Mutants of a minibinder against RimI

The target is the ribosomal protein S18 acetylase RimI from Bacillota.

Target sequence: MKIRDIKPQDREVVWDMVNNFYTGTGACLHPLERENFEKTFEECLKEEKTYARMLVIEGEDGLCGYCILAFTWSNEAGGMVVWVEELYFTAQARGKGYGKKVFQWLEKEYSGAKRFRLEATAENQGAIKLYQRLGYEELDYYQMIKE

Starting binder sequence: MRERRRQRRLRRLRRELDRLSALDYAFAIILLGMEDEDGDYDPQTREALRYVRQVFASGDPAYIERVLREVRRRRRIVRRQIRELEQ

Predicted complex (target, then binder):
Amino acid sequence: MKIRDIKPQDREVVWDMVNNFYTGTGACLHPLERENFEKTFEECLKEEKTYARMLVIEGEDGLCGYCILAFTWSNEAGGMVVWVEELYFTAQARGKGYGKKVFQWLEKEYSGAKRFRLEATAENQGAIKLYQRLGYEELDYYQMIKE
Amino acid sequence: MRERRRQRRLRRLRRELDRLSALDYAFAIILLGMEDEDGDYDPQTREALRYVRQVFASGDPAYIERVLREVRRRRRIVRRQIRELEQ
């Protein structure tokens, strides 16, 4: 298994995986607009990963997952915060422990980060329990948005 | 007398909640790629994984989603029933 940055030729395979994540896993309430994906893909093709990083997971038979990271700075944490925004595996990747390897890779790749963050809905208690076993803790802030 | 019936129902509901929670956890383990051959899980989780693996072996994404949605729906109902009995 190999983790690497996207390349331009990955676009359609990654779109298929992202579309499946948004429509087929129950993780999201509505499909992702192709236009939004295109903006994110182009941003992540840049060499400098200022806002986001899009990674693909290569197995024996090709791309079998993707991961999107986002970056912020937190005065509270005292440095860089890495957000695990999206993580998806195809059926071919299941049962091989690739998720654990991705999280281990992230901690090594971003050993200078002061905090790793992710989100799960309150309904997704199974994922919350899994993240707790990985060492994640609840961050007790009410989240709010304006668009 | 009424208290005894209430406590019996609470025990049954809590056991069902535990089983549904183990199923939800098993789905998360598989969907997030955390299952491996050497996993050390408690007996209830191991049983849930055996069932959920069969669901994934169907190869039918719509069926997998329906089962997960039903587990979560039933879990919500059981949690509400427990809350109502606890006041």

All structures and binding outcomes here are computer predictions, not measurements.

What happens when the binder's methionine 34 changes to aspartate and arginine 76 to asparagine?

Result: The predicted effect is negative. Loop residue Met34 lies against the target's Phe103, Leu130 and Leu134, a greasy patch poorly suited to a charge. Asp34 pairs with target Arg133 but leaves Phe103 and Leu134, while Asn76 gives up the salt bridge to target Glu123. Either edit could be responsible.

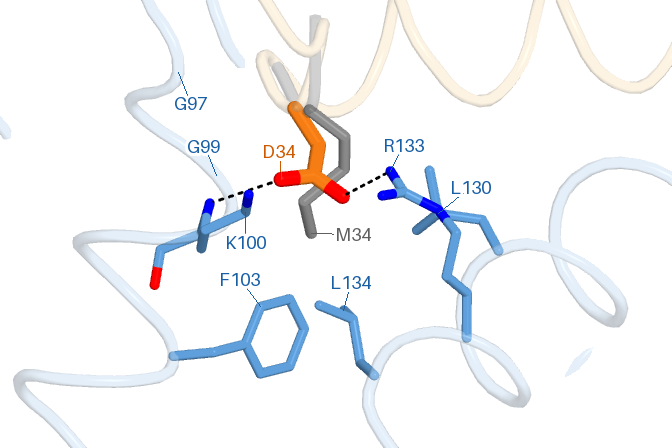
Methionine 34 to aspartate near target Phe103, Leu130 and Arg133, with the old side chain gray, the new one orange and target residues blue. In every panel, a dashed line is a polar contact in that particular model; the discussion ignores those that don't recur across predictions.

How does a mutant fare with alanine 28 to leucine, arginine 72 to leucine and arginine 76 to lysine?

Result: A large predicted loss, with no reliable placement of the binder. In the parent sequence, Ala28 of helix 1 sits against target Gly126 and Ala127, where leucine may not fit. The arginines of helix 3 engage target Glu123 and Asn124, so lost polar contacts could also contribute.

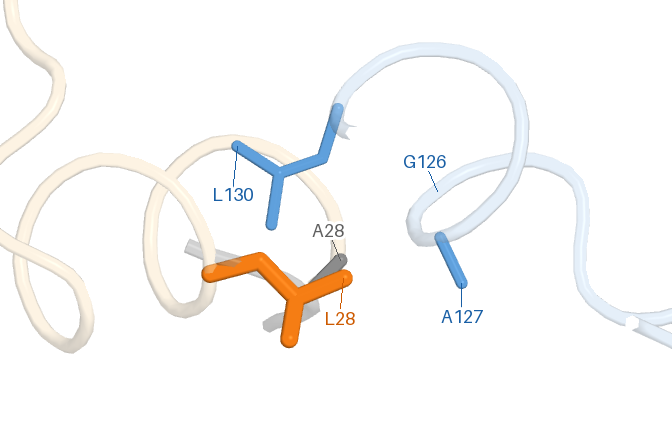
Alanine 28 to leucine beside target Gly126, Ala127 and Leu130.

What follows from glutamate 35 to threonine, phenylalanine 56 to glutamate and arginine 75 to glutamine?

Result: Predicted binding is essentially unchanged, and the parent sequence stays. Thr35 trades a backbone hydrogen bond with target Gly97 for contact with Lys96. Position 56 in helix 2 loosens from target Arg94, and position 75 leaves target Gln125. These contacts may be dispensable, or offset by new ones such as binder Gly33 bonding to target Gly97.

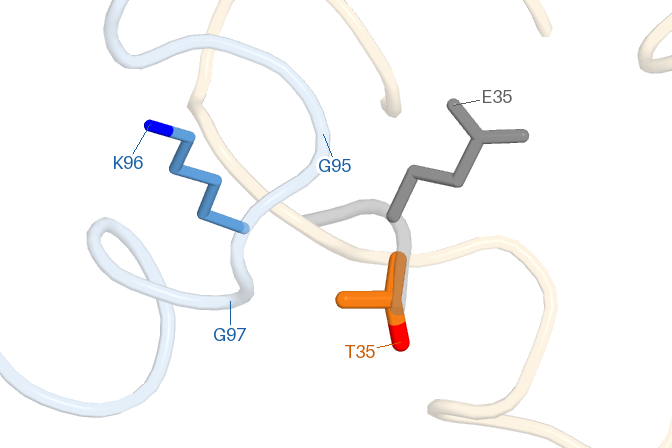
Glutamate 35 to threonine near target Gly95, Lys96 and Gly97.

What about leucine 32 to glutamate with arginine 72 to histidine?

Result: This mutant brings a predicted loss. Leu32, at the end of helix 1, rests against target Leu130 and Tyr131. Glu32 hydrogen-bonds to that tyrosine but puts a charge in largely nonpolar surroundings, which is probably costly. The shorter His72 also loses the hydrogen bond to target Asn124.

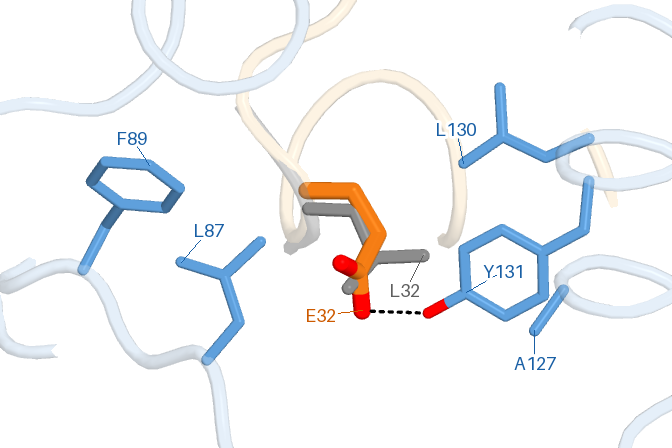
Leucine 32 to glutamate near target Leu87, Leu130 and Tyr131.

How does the binder respond to aspartate 24 to serine and glutamate 65 to glutamine?

Result: The predicted effect is positive, and this mutant becomes the parent sequence. Ser24 in helix 1 keeps the hydrogen bond to the backbone of target Gly126 and adds one to Gln125. Gln65 in helix 3 only grazes the target around Gly24. Both edits remove a negative charge, and their contributions cannot be separated.

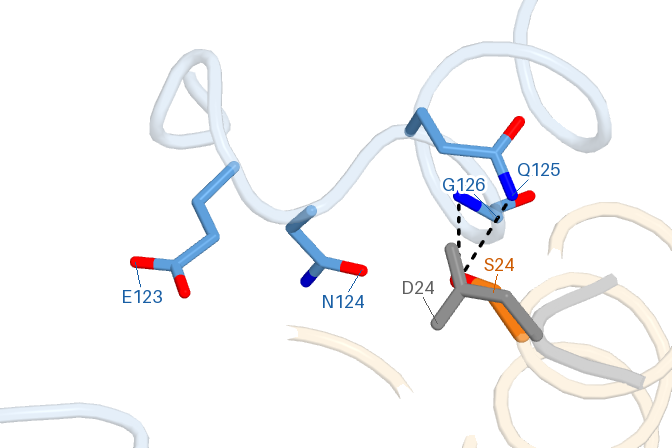
Aspartate 24 to serine beside target Gln125 and Gly126.

What comes of leucine 31 to phenylalanine and glutamate 35 to aspartate?

Result: A predicted gain, so both edits join the parent sequence. The larger Phe31 settles against target Thr25, which leucine only brushed. Asp35 meets target Gly95 and adds a backbone hydrogen bond with Lys96. Binder Glu37 and Gln65 gain bonds to the backbone of target Gly95 and Thr25, respectively. A closer fit may outweigh the lost bond between binder Tyr25 and target Arg133.

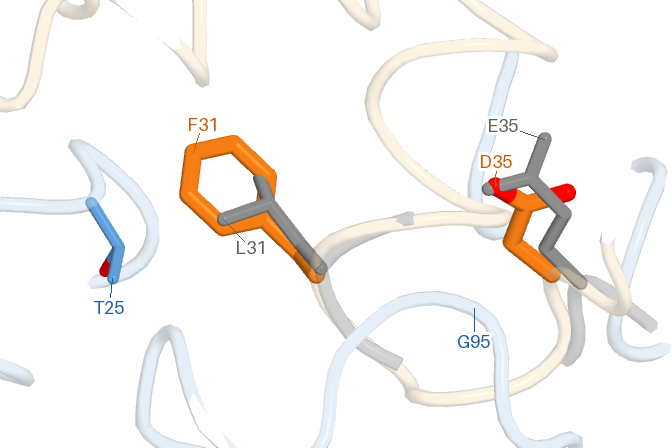
Glutamate 35 to aspartate and leucine 31 to phenylalanine, with target Gly95 and Thr25.

What is the effect of leucine 32 to phenylalanine with arginine 69 to glutamine?

Result: The prediction is a loss. Phe32 extends to target Leu87, but binder Glu37 and Gln65 lose their hydrogen bonds to the target backbone, perhaps because the ring shifts the binder. Position 69 has no lasting contact in either form.

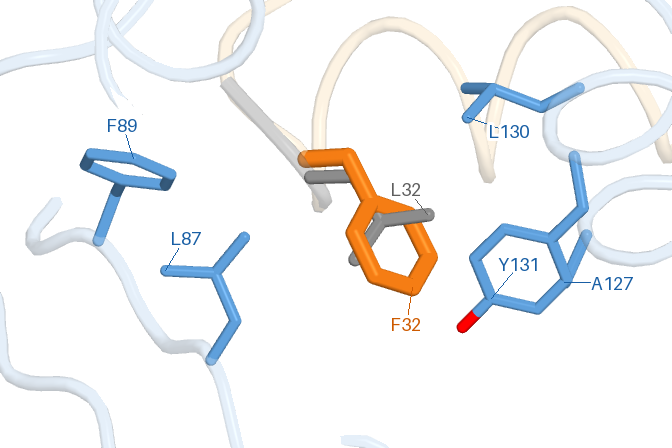
Leucine 32 to phenylalanine among target Leu87, Leu130 and Tyr131.

How do leucine 32 to glycine, glutamate 37 to threonine and arginine 72 to histidine play out?

Result: Together they have a negative predicted effect. Gly32 has no side chain to lay against target Leu130 and Tyr131, which probably leaves a gap. His72 stays near target Glu123 and Asn124 without the salt bridge and hydrogen bond that arginine makes. Thr37 preserves the backbone bond with target Gly95.

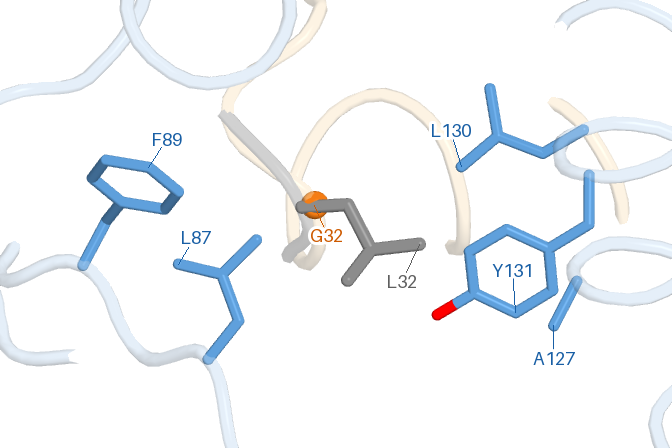
Leucine 32 to glycine near target Leu87, Leu130 and Tyr131.

What happens with serine 24 to aspartate and leucine 32 to phenylalanine?

Result: The pair gives a predicted loss. Asp24 still bonds to target Gln125 and Gly126, and Phe32 adds contact with target Leu87 and Ala127. However, binder Asp35 and Glu37 both let go of target Gly95, so the extra nonpolar contact may come at the loop's expense.

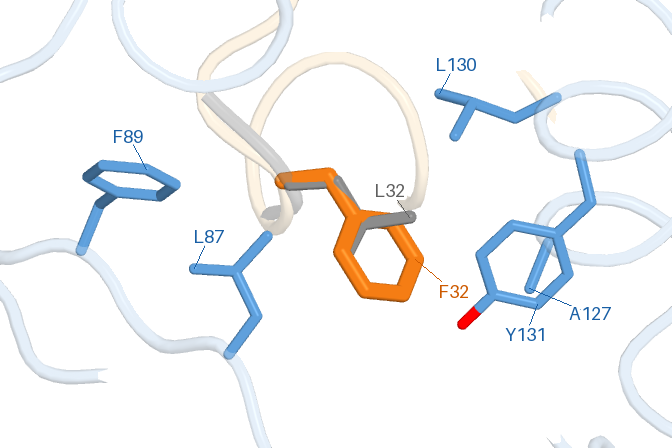
Leucine 32 to phenylalanine with target Leu87, Ala127, Leu130 and Tyr131.

And glutamate 3 to aspartate with leucine 32 to phenylalanine?

Result: The predicted effect is again negative. Position 3 stays clear of the target, making Phe32 the likelier cause. The ring reaches target Leu87, while binder Glu37 loses its bond with target Gly95 and binder Tyr25 slips off target Gly126.

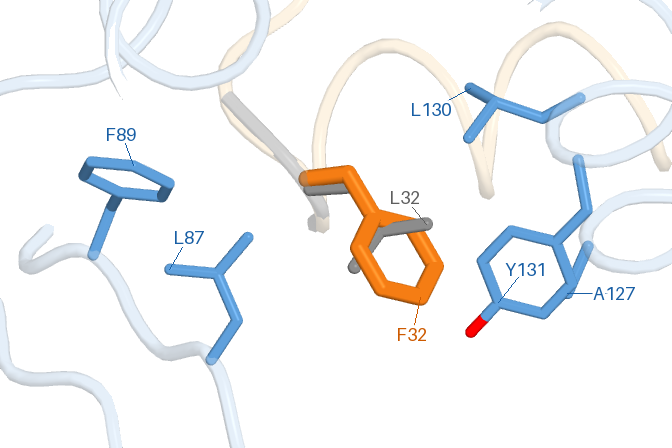
Leucine 32 to phenylalanine beside target Leu87, Phe89 and Tyr131.

How does a mutant with glycine 33 to isoleucine, glutamate 37 to leucine and arginine 72 to serine compare?

Result: The predicted loss is large, and no trustworthy complex emerges. In the parent sequence, Gly33 hydrogen-bonds through its backbone to target Tyr98 and Gly99, a close approach that branched isoleucine could obstruct. Ser72 is probably too short to replace arginine at target Glu123, and Leu37 may also disturb the loop.

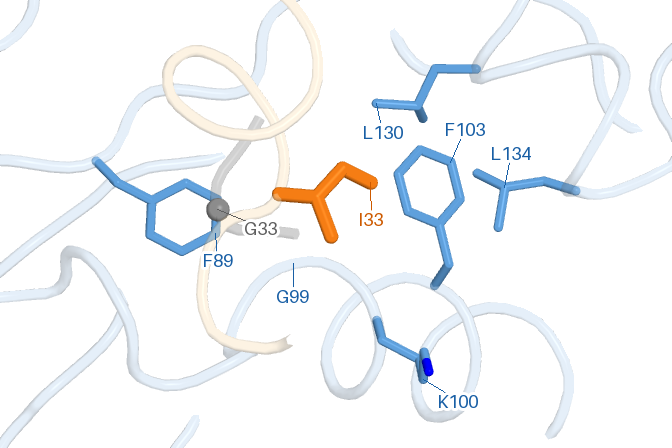
Glycine 33 to isoleucine, overlaid on the parent's pose, near target Phe89, Gly99 and Phe103.

What do phenylalanine 56 to glutamine and arginine 76 to aspartate do?

Result: Their predicted effect is strongly negative. Gln56 hardly reaches target Arg94, and Asp76 replaces a salt bridge to target Glu123 with a charge that could repel it. Binder Glu37 and Gln65 also lose their hydrogen bonds. Since an earlier mutant tolerated losing Phe56, the charge reversal is the stronger suspect.

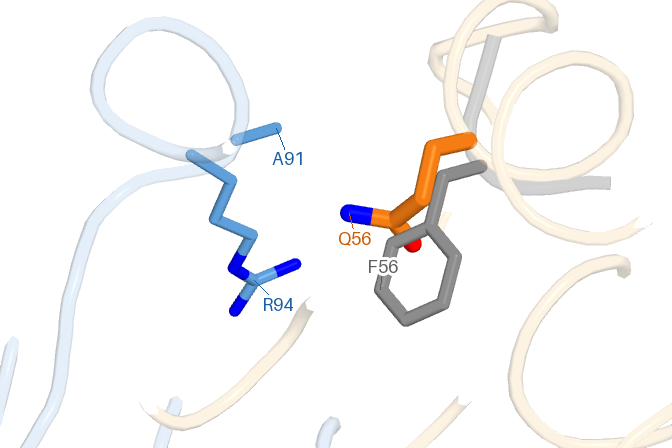
Phenylalanine 56 to glutamine near target Ala91 and Arg94.

What about aspartate 35 to phenylalanine with glutamate 37 to isoleucine?

Result: A large loss is predicted. Phe35 moves over to target Lys100, Leu130 and Arg133, abandoning the backbone bonds with Lys96 and Gly97. Ile37 keeps its bond with target Gly95. New contacts appear elsewhere, but apparently do not make up for the rearranged loop.

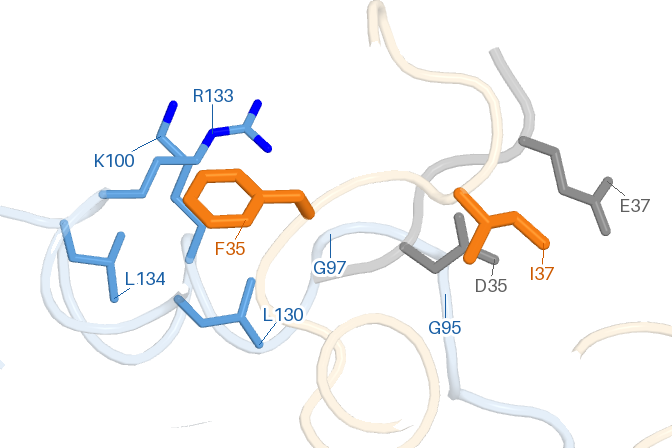
Aspartate 35 to phenylalanine and glutamate 37 to isoleucine, with target Gly95, Gly97, Lys100 and Arg133.

How does the binder take tyrosine 25 to tryptophan and leucine 32 to phenylalanine?

Result: The mutant shows a large predicted loss, and its position on the target is uncertain. In the parent sequence, Tyr25 lies along target Gly126, Lys129 and Leu130, and Leu32 also touches Leu130. Enlarging both may crowd helix 1 against this target helix.

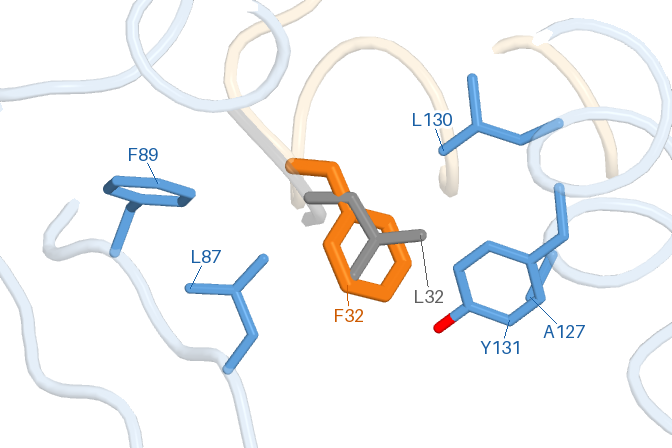
Leucine 32 to phenylalanine near target Ala127, Leu130 and Tyr131.

What follows from leucine 32 to phenylalanine and glutamate 37 to leucine?

Result: The predicted effect is negative. Phe32 gains a backbone bond with target Gly99, but Leu37 leaves target Gly95 for Lys100. Binder Asp36 takes over from Asp35 along target Gly95 to Gly97, suggesting that the loop has slid into a less favorable arrangement.

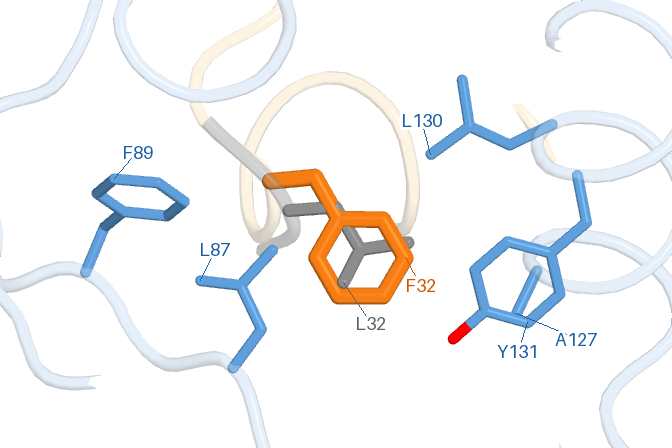
Leucine 32 to phenylalanine among target Phe89, Leu130 and Tyr131.

What happens with serine 24 to aspartate, leucine 32 to phenylalanine and glycine 39 to proline?

Result: A predicted gain, and all three edits are kept. Phe32 contacts target Leu87, Ala127, Leu130 and Tyr131 and bonds through its backbone to Gly99. Binder Gly33 gains a bond with target Gly97, and binder Tyr25 recovers its bond to target Arg133. Meanwhile, Asp24 lacks serine's hydrogen bonds, and binder Met34 leaves target Phe103 and Leu134. The same mutant without Pro39 gave a predicted loss, so proline makes the difference in this setting. It has no lasting target contact and may stiffen the loop in a shape that accommodates Phe32.

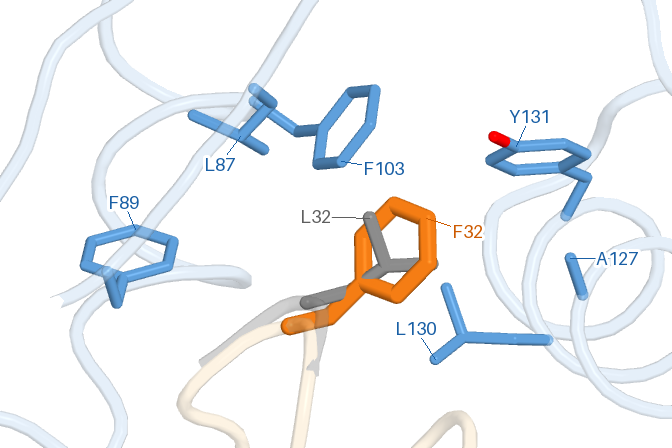
Leucine 32 to phenylalanine with target Leu87, Phe103, Ala127, Leu130 and Tyr131.

This last mutant is the best design overall, with a confidently modelled interface and a large predicted gain over the start. It carries Phe31, Phe32, Asp35, Pro39 and Gln65, with position 24 back at aspartate.

Final binder sequence: MRERRRQRRLRRLRRELDRLSALDYAFAIIFFGMDDEDPDYDPQTREALRYVRQVFASGDPAYIQRVLREVRRRRRIVRRQIRELEQ

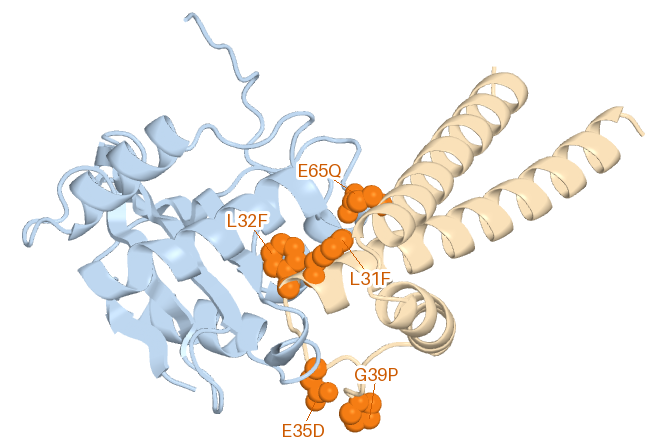
The whole final complex, with the target pale blue, the binder pale orange and side chains that differ from the start as orange spheres.

The predictions favor a binder that covers the target's Leu130 and its neighbors with nonpolar side chains: tyrosine at binder position 25, a small residue at 28, methionine at 34, and leucine or phenylalanine at 32. Phenylalanine there is favored only alongside Pro39. Binder Phe31 adds contact with target Thr25.

They also favor a loop that pairs backbone to backbone with target Gly97 to Gly99, with glycine at binder position 33 and a polar residue at 35. On helix 3, arginines at 72 and 76 suit target Glu123 and Asn124, and Gln65 offers a hydrogen bond to the target backbone.

Since the edits come in combinations, the warnings are inferences: avoid a negative charge at binder positions 32, 34 or 76, glycine at 32, added bulk at 25, 28, 33 or 35, and shorter replacements for Arg72.